User: How can a small helical binder grip a site made of loops, where greasy and aromatic side chains lie among charged ones? The target is an archaeal DUF192 domain-containing protein, and the binder is an 84-residue minibinder.

Target: MALNNFTYTDERNKKRAIKVKRVSVFSTGLMFKRNSSPLLFDMGEYRTFSIHSLFCPRFKALWLDTEKKVVKIIDVKPWKLNLRGEGRYLLEIPLK

Starting binder: NKEEKLKAIMKKMAKLIVKLIKHVKDEEALEKIKAKFSKESKKPKTLKEYIATMLAFGLAILKEHPDDKEIRKLVKEMKELAKF

This is the structural model for those sequences.
């Protein structure tokens, strides 16, 4: 899949632009990936959901509302389960 | 429908893996196993392969603690889940 430009409003109310790979909500995400591009999930509606980081590298997770404004941000260490948030979009940015 | 069944199995496998990780007291051995499975170049591509890899992680922990009753119980549960 080609990378797409994605614009969002960060936690400090600043506009940010990032190139992302748009993935299905059924994607395995960052599992077993070493040098992935940032991933963007679109849930289709604002709702509560959980993520995990089993077999993932460390990443920053951003839950975004329908206006693409960050409503929750966490630094996700590998091997975590049941990381809950609310949003329409999820942005996963691999960290080094 | 088969995809939903496999996802349910993956969810249950993930919960068992968390229980295994919380139970293991040998932090050094656990971190080596985690690193091995994070650095493996052969990456699973299908949901069945993901489940098999998750089971392999549990088996690696069991190999380090073969007489631990809780680890044996958890890995047995993982084996049953992997028999889809």

Advisor: It has to cover the greasy groups without stranding charges away from water. At the start, helix 1 lies against target Phe26, Met31, Leu54, Phe55, Trp79 and Leu81. Helix 2 meets target Phe55 and Trp79, while helix 3 and the preceding loop surround target Phe32, with that helix also reaching Thr28, Met31, Phe55 and Trp79. Every structure and binding outcome here is computed, not measured.

User: Take the starting binder as the incumbent, the best design so far. What happens in a trial of Lys34 to Arg, in helix 2?

Advisor: The change is predicted to weaken binding. The binder's lysine rests against target Trp79. Arginine keeps the charge in a broader, flatter group, but the model cannot place this variant reliably, so the cause is unclear.

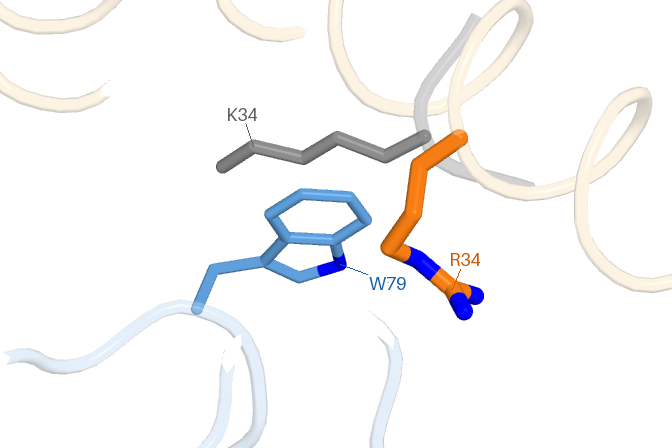
Lys34 to Arg near target Trp79, overlaid on the earlier pose, with the old side chain gray, the new one orange and target residues blue. Throughout, dashed lines are the polar contacts of just the one model drawn; only those that persist from model to model count as bonds in the text.

User: And Lys15 to Asn, Lys34 to Arg and Phe57 to Trp together?

Advisor: A weaker binder is expected. Binder Lys15 has no lasting contact, whereas Phe57 sits against target Phe55 and Trp79. A larger ring might crowd that spot, but the pose is uncertain, and Arg34 is already unfavorable alone.

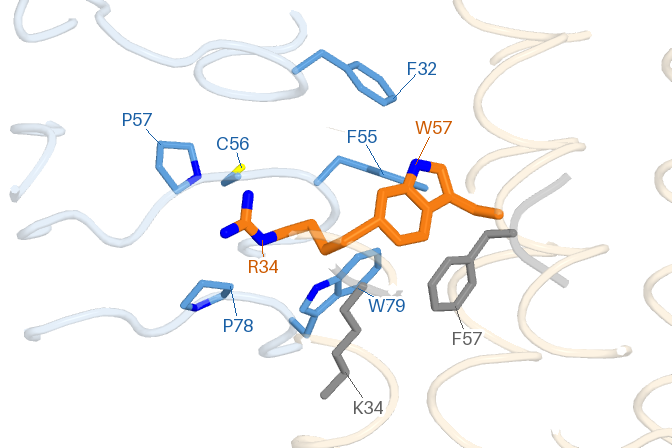
Lys34 to Arg and Phe57 to Trp, with target Phe32, Phe55 and Trp79.

User: What about Lys34 to His, Lys43 to Arg and Thr53 to Val?

Advisor: By the model, this variant is less likely to bind. In the incumbent, Lys43 in the loop and Thr53 in helix 3 both touch target Phe32. With no dependable new pose, no single change can be blamed.

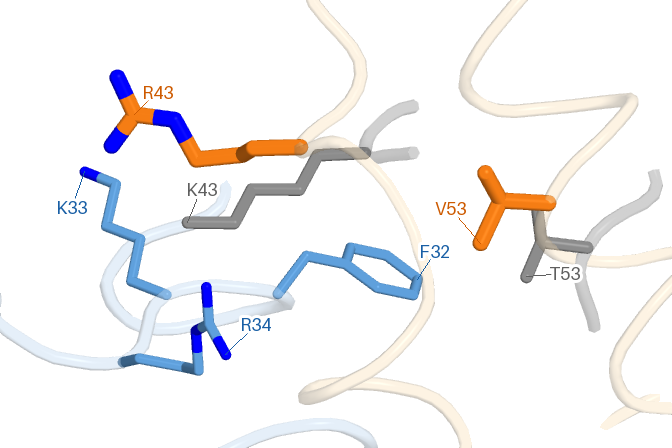
Lys43 to Arg and Thr53 to Val, with target Phe32, Lys33 and Arg34.

User: How does Lys34 to Leu fare with Phe37 to His?

Advisor: It probably weakens predicted binding, though there is some doubt. The pair removes a charge beside target Trp79 and puts a more polar ring where binder Phe37 meets target Phe55. The new contacts remain unresolved.

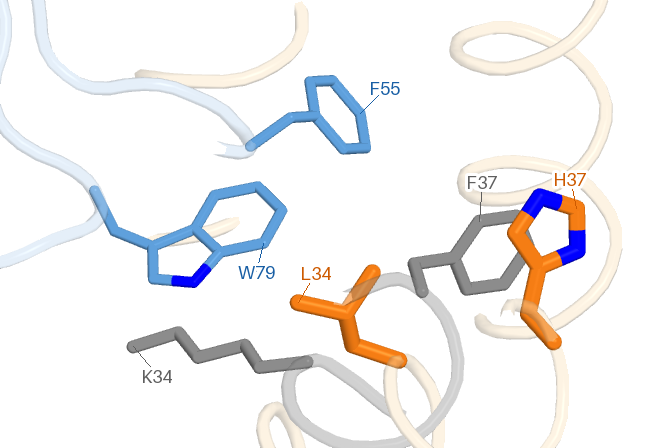
Lys34 to Leu and Phe37 to His, overlaid on the earlier pose, with target Phe55 and Trp79.

User: Suppose the only change is Lys34 to Phe.

Advisor: Predicted binding stays about the same. The ring reaches target Phe32 and Phe55 as well as Trp79, the binder shifts, and its Glu27 forms a salt bridge with target Lys80. An aromatic group seems to fit here, but the added contacts bring no clear gain, so the incumbent stays.

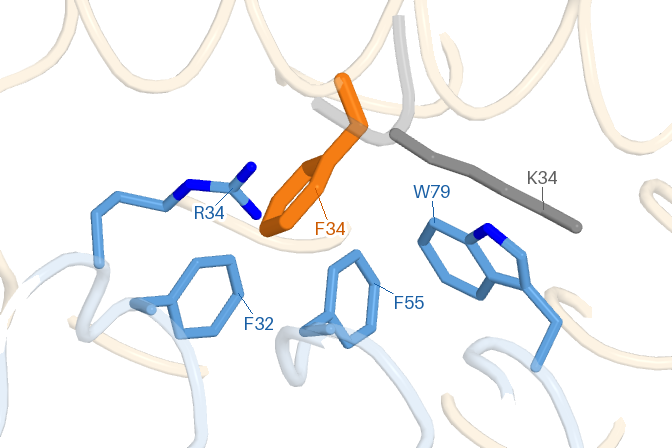
Lys34 to Phe, with the old binder overlaid on the new pose, beside target Phe32, Phe55 and Trp79.

User: What of Glu3 to Ser, Lys34 to Arg and Leu47 to Lys?

Advisor: This set is expected to be a weaker binder. In the incumbent, Glu3 has no regular partner and Leu47 only grazes target Thr28. The variant has no trustworthy pose, and Arg34 could account for the loss by itself.

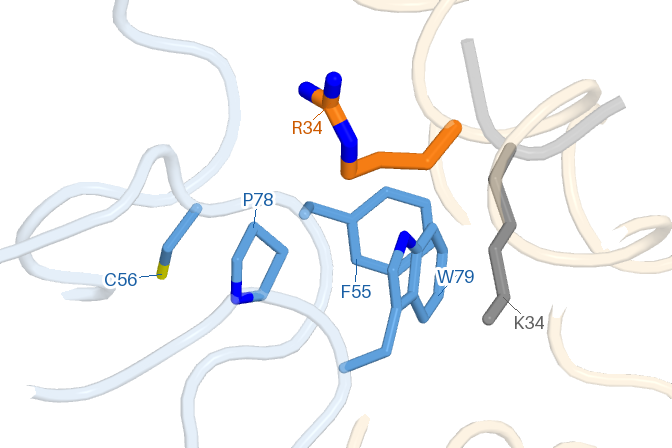
Lys34 to Arg, with target Phe55, Pro78 and Trp79.

User: And Ala14 to Leu in helix 1, with Ser38 to Gln in helix 2?

Advisor: The pair is predicted to strengthen binding and becomes the incumbent. Binder Ala14 only brushes target Leu54, whereas leucine settles against target Met31. Binder Ser38 hardly reaches target Trp79, whereas glutamine hydrogen bonds to it and to the backbone of target Cys56. Both longer side chains plausibly bridge gaps, though their shares of the gain cannot be separated.

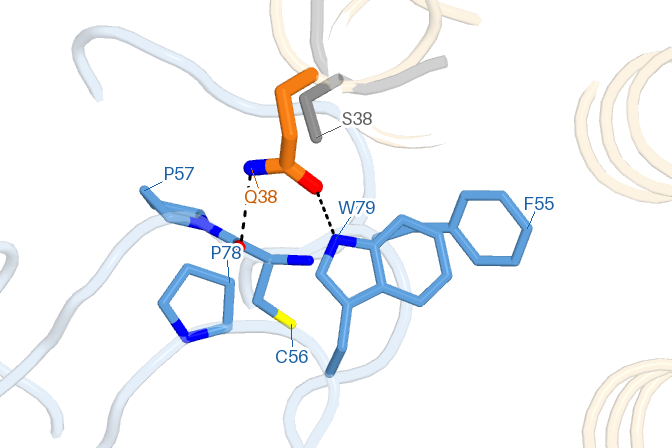
Ser38 to Gln, with target Phe55, Cys56 and Trp79.

User: On that incumbent, what do Met10 to Gln and Lys34 to His do?

Advisor: They make binding far less likely, by the model. Binder Met10 lies against target Thr28 and Met31, where a polar amide might suit less well. No reliable pose emerges to support that inference.

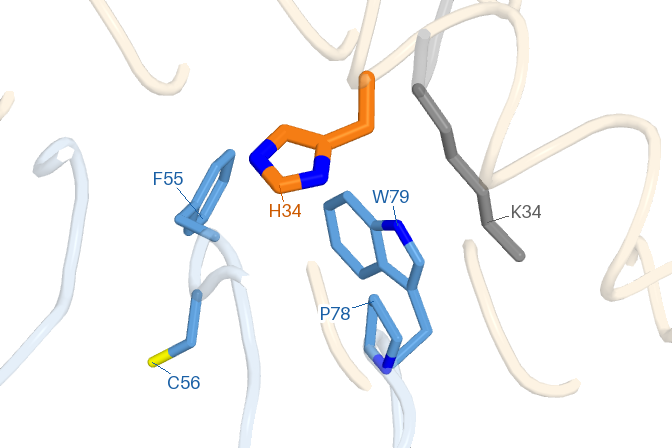
Lys34 to His, with target Phe55, Cys56 and Trp79.

User: What about Lys34 to His alone?

Advisor: Again a much weaker binder is expected. Lysine's contact with target Trp79 gives way to an uncertain placement. Histidine is enough for a large loss in this setting, so the previous trial says little about binder Gln10.

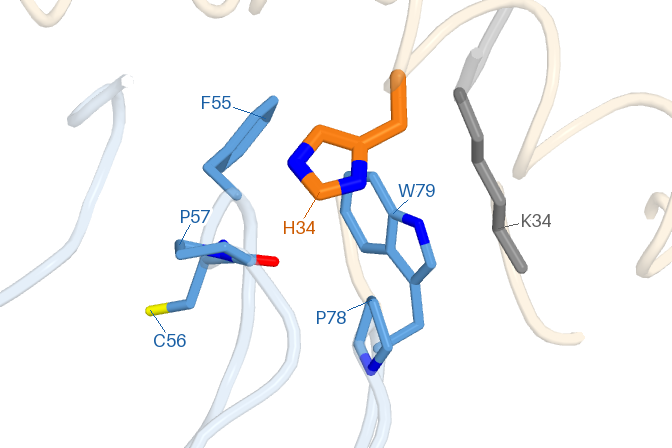
Lys34 to His, with target Phe55, Pro78 and Trp79.

User: How about Lys42 to Pro and Phe84 to Tyr?

Advisor: The model sees essentially no difference in binding. Neither binder position, one in a loop and one at the chain's end, keeps a contact with the target before or after. The changes are not kept.

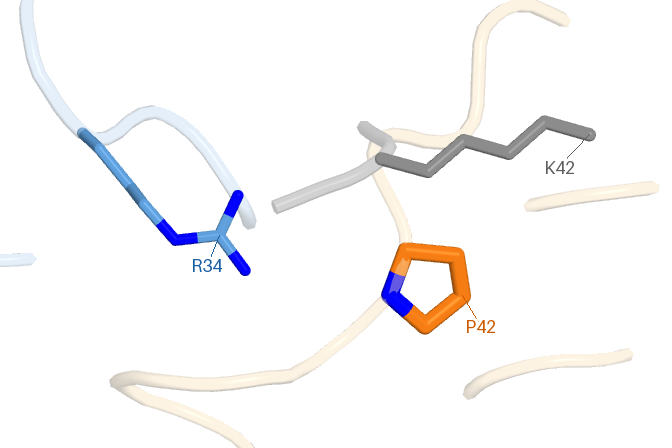
Lys42 to Pro, with target Arg34.

User: What does Phe57 to Leu do in helix 3?

Advisor: It is predicted to weaken binding greatly. The binder's ring spans target Phe55 and Trp79, and without it the model finds no settled pose. Leucine is also greasy, so the ring's size and flat shape probably matter.

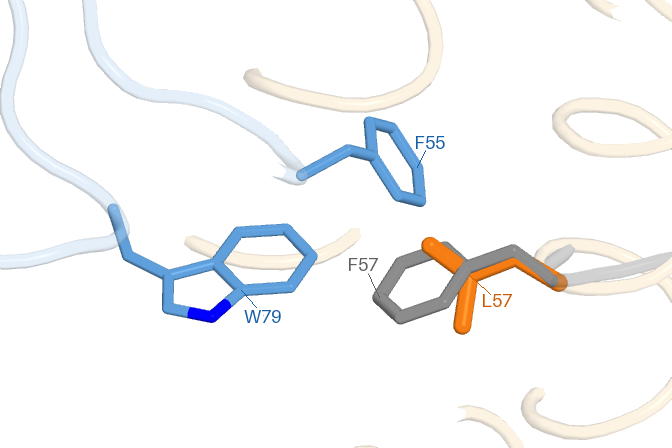
Phe57 to Leu, overlaid on the earlier pose, with target Phe55 and Trp79.

User: And Lys7 to Trp, early in helix 1?

Advisor: Expected binding is roughly unchanged. Lysine touches target Phe26, and tryptophan extends that to Ser27 and Thr28. Meanwhile binder Phe37 leaves target Phe55, which may offset the gain. The incumbent stays.

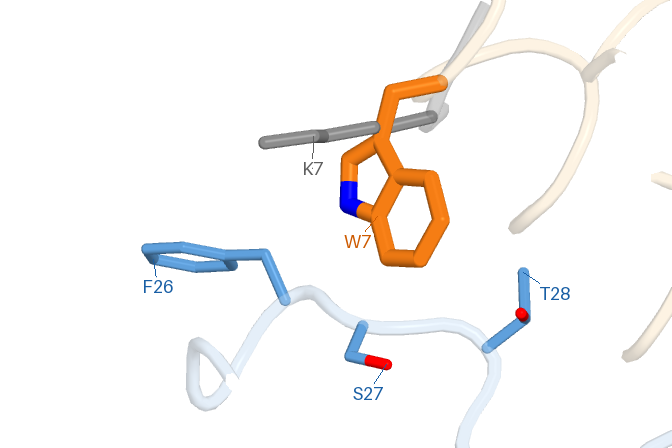
Lys7 to Trp, with target Phe26, Ser27 and Thr28.

User: What comes of Ile17 to Arg with Lys34 to Ala?

Advisor: That variant is far less likely to bind, by the model. Binder Ile17 now only skims target Phe55, but arginine would bring a charge to that greasy patch, while alanine gives up lysine's reach toward target Trp79. Either could hurt, and the pose is too uncertain to tell.

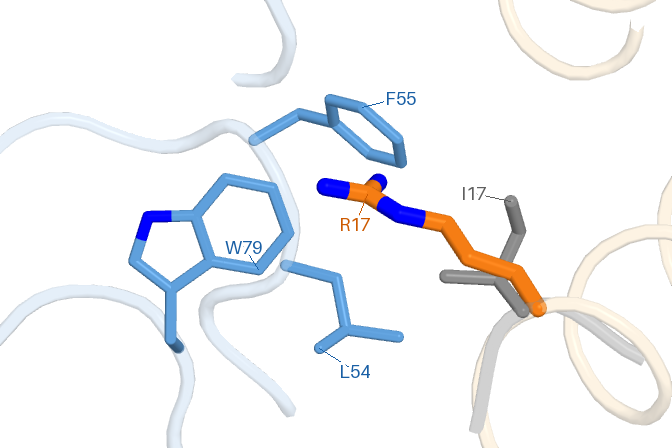
Ile17 to Arg, overlaid on the earlier pose, with target Leu54, Phe55 and Trp79.

User: And Ile17 to Thr with Lys34 to Arg?

Advisor: A large drop in binding is predicted. Threonine touches target Phe55, and arginine lies against both Phe55 and Trp79. However, binder Phe37 loses target Phe55, and binder Gln38 loses its hydrogen bonds to target Cys56 and Trp79.

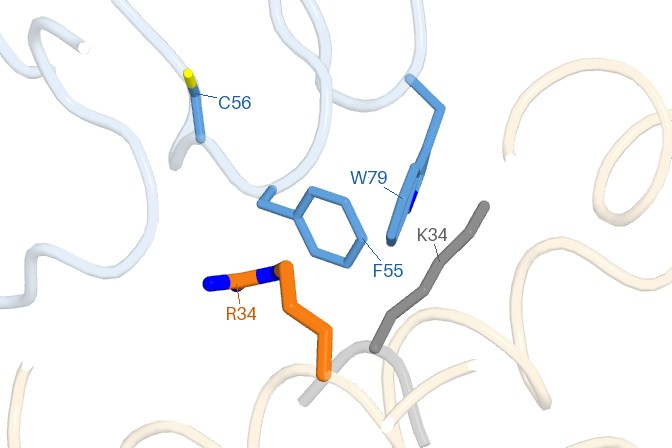
Lys34 to Arg, with the old binder overlaid on the new pose, beside target Phe55, Cys56 and Trp79.

User: What does Lys34 to Arg do alone on this incumbent?

Advisor: It is expected to give a weaker binder. Arginine again adds target Phe55 to its Trp79 contact, and binder Glu31 gains a hydrogen bond to target Trp79, but the same Phe37 and Gln38 contacts vanish. Arginine may be displacing its neighbors. The steeper fall in the previous trial suggests that threonine at binder position 17 carries its own cost.

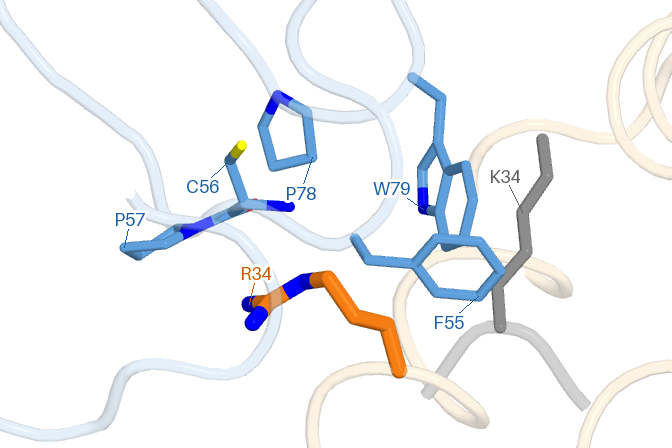
Lys34 to Arg, with target Phe55, Cys56 and Trp79.

User: What about Leu47 to Met, in helix 3?

Advisor: Binding is predicted to hold about level. Methionine lies against target Thr28, which leucine only grazes, but this contact apparently adds little. It is not carried forward.

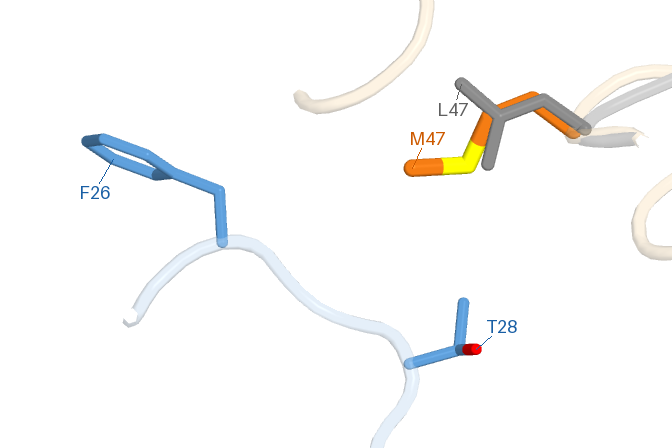
Leu47 to Met, with target Phe26 and Thr28.

User: How do Lys34 to His, Phe37 to Ile and Tyr50 to Gln fare together?

Advisor: They are predicted to strengthen binding, and all enter the incumbent. Histidine lies against target Phe55 and Trp79, while isoleucine gives up the old ring's contact with Phe55. Binder Tyr50 covers target Thr28, Met31 and Phe32 and hydrogen bonds to Thr28, Lys33 and the Met31 backbone, but glutamine keeps only Phe32.

Binder Gln38 loses its hydrogen bonds too. In exchange, binder Lys22 reaches target Leu81, and binder Glu27 reaches target Trp79 and Lys80. Since histidine alone is strongly unfavorable, its effect depends on the accompanying changes. Perhaps the smaller residue at binder position 37 makes room, but no trial isolates that.

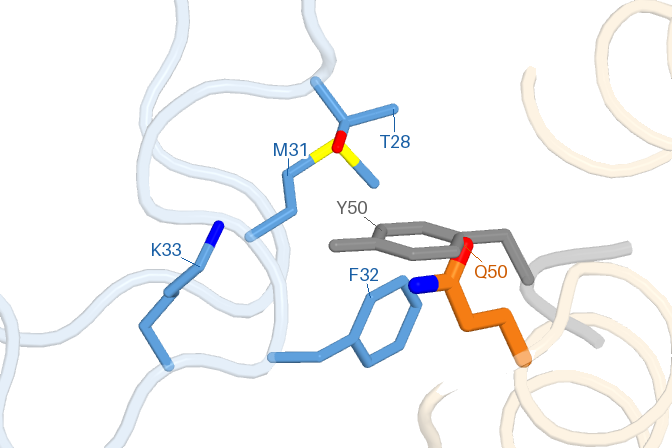
Tyr50 to Gln, with target Thr28, Met31, Phe32 and Lys33.

User: What follows from Lys22 to Ser, Glu27 to Gln and Pro44 to Ala?

Advisor: The model makes this one less likely to bind. Serine loses target Leu81, glutamine loses target Trp79 and the salt bridge to Lys80, and alanine keeps only a glancing touch on target Phe32. The binder shifts, and its Leu30 and Glu31 leave target Trp79. New contacts, from binder Leu14 to target His52 and Leu54 and from binder Ile37 to target Phe55, apparently do not compensate.

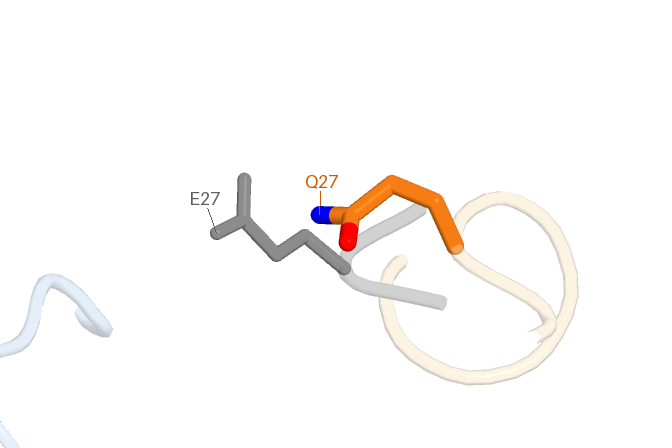
Glu27 to Gln, with the old binder overlaid on the new pose and no target residue near enough to draw.

User: And Val18 to Ala, in helix 1?

Advisor: A stronger binder is expected, and it becomes the incumbent. Alanine still touches target Leu81, and binder Gln50 gains a hydrogen bond to target Thr28. Binder Glu27 loses its packing against target Lys80 but keeps the salt bridge, and binder Glu31 leaves target Pro78. The smaller side chain may let the helix seat better, though the contacts do not establish this.

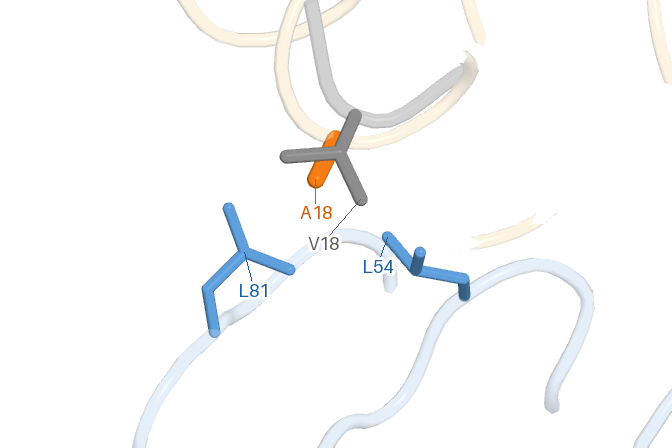
Val18 to Ala, with target Leu54 and Leu81.

User: Which design is best overall, and what does this target want?

Advisor: That incumbent is best, with a confidently modelled interface and far stronger predicted binding than the start. It carries Ala14 to Leu, Val18 to Ala, Lys34 to His, Phe37 to Ile, Ser38 to Gln and Tyr50 to Gln.

Final binder: NKEEKLKAIMKKMLKLIAKLIKHVKDEEALEKIHAKIQKESKKPKTLKEQIATMLAFGLAILKEHPDDKEIRKLVKEMKELAKF

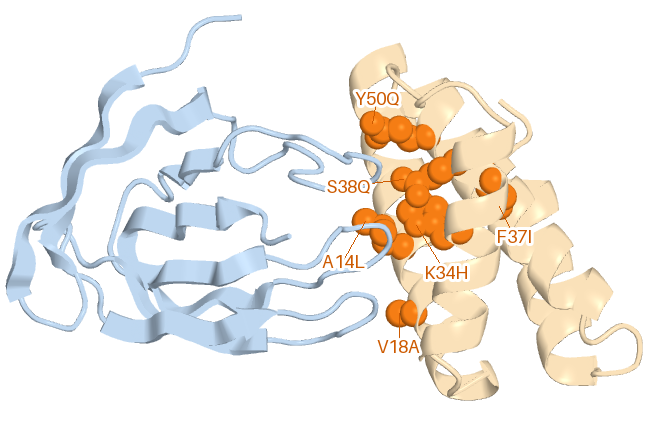
The final complex, with the target pale blue, the binder pale orange and side chains that differ from the start as orange spheres.

The predictions favor enclosing target Phe55 and Trp79 with an aromatic ring at binder position 57 and greasy side chains at 17, 21, 30 and 54. Target Phe32 is covered by binder Pro44, Gln50, Thr53 and Met54. In helix 1, they favor a small residue at 18, facing target Leu81, and leucine at 14, against target Met31, although that leucine is tested only alongside Gln38.

Polar contacts complete the modelled interface: binder Glu27 with target Lys80, binder Glu31 with target Trp79, and binder Gln50 with target Thr28. Histidine at binder position 34 is favored only in the company of Ile37 and Gln50.

The predictions argue against Arg34 in the settings tried, leucine at 57, polar replacements at 17, and changing Lys22, Glu27 and Pro44 together as above. Extra contact from binder positions 7 or 47 brings no clear predicted benefit.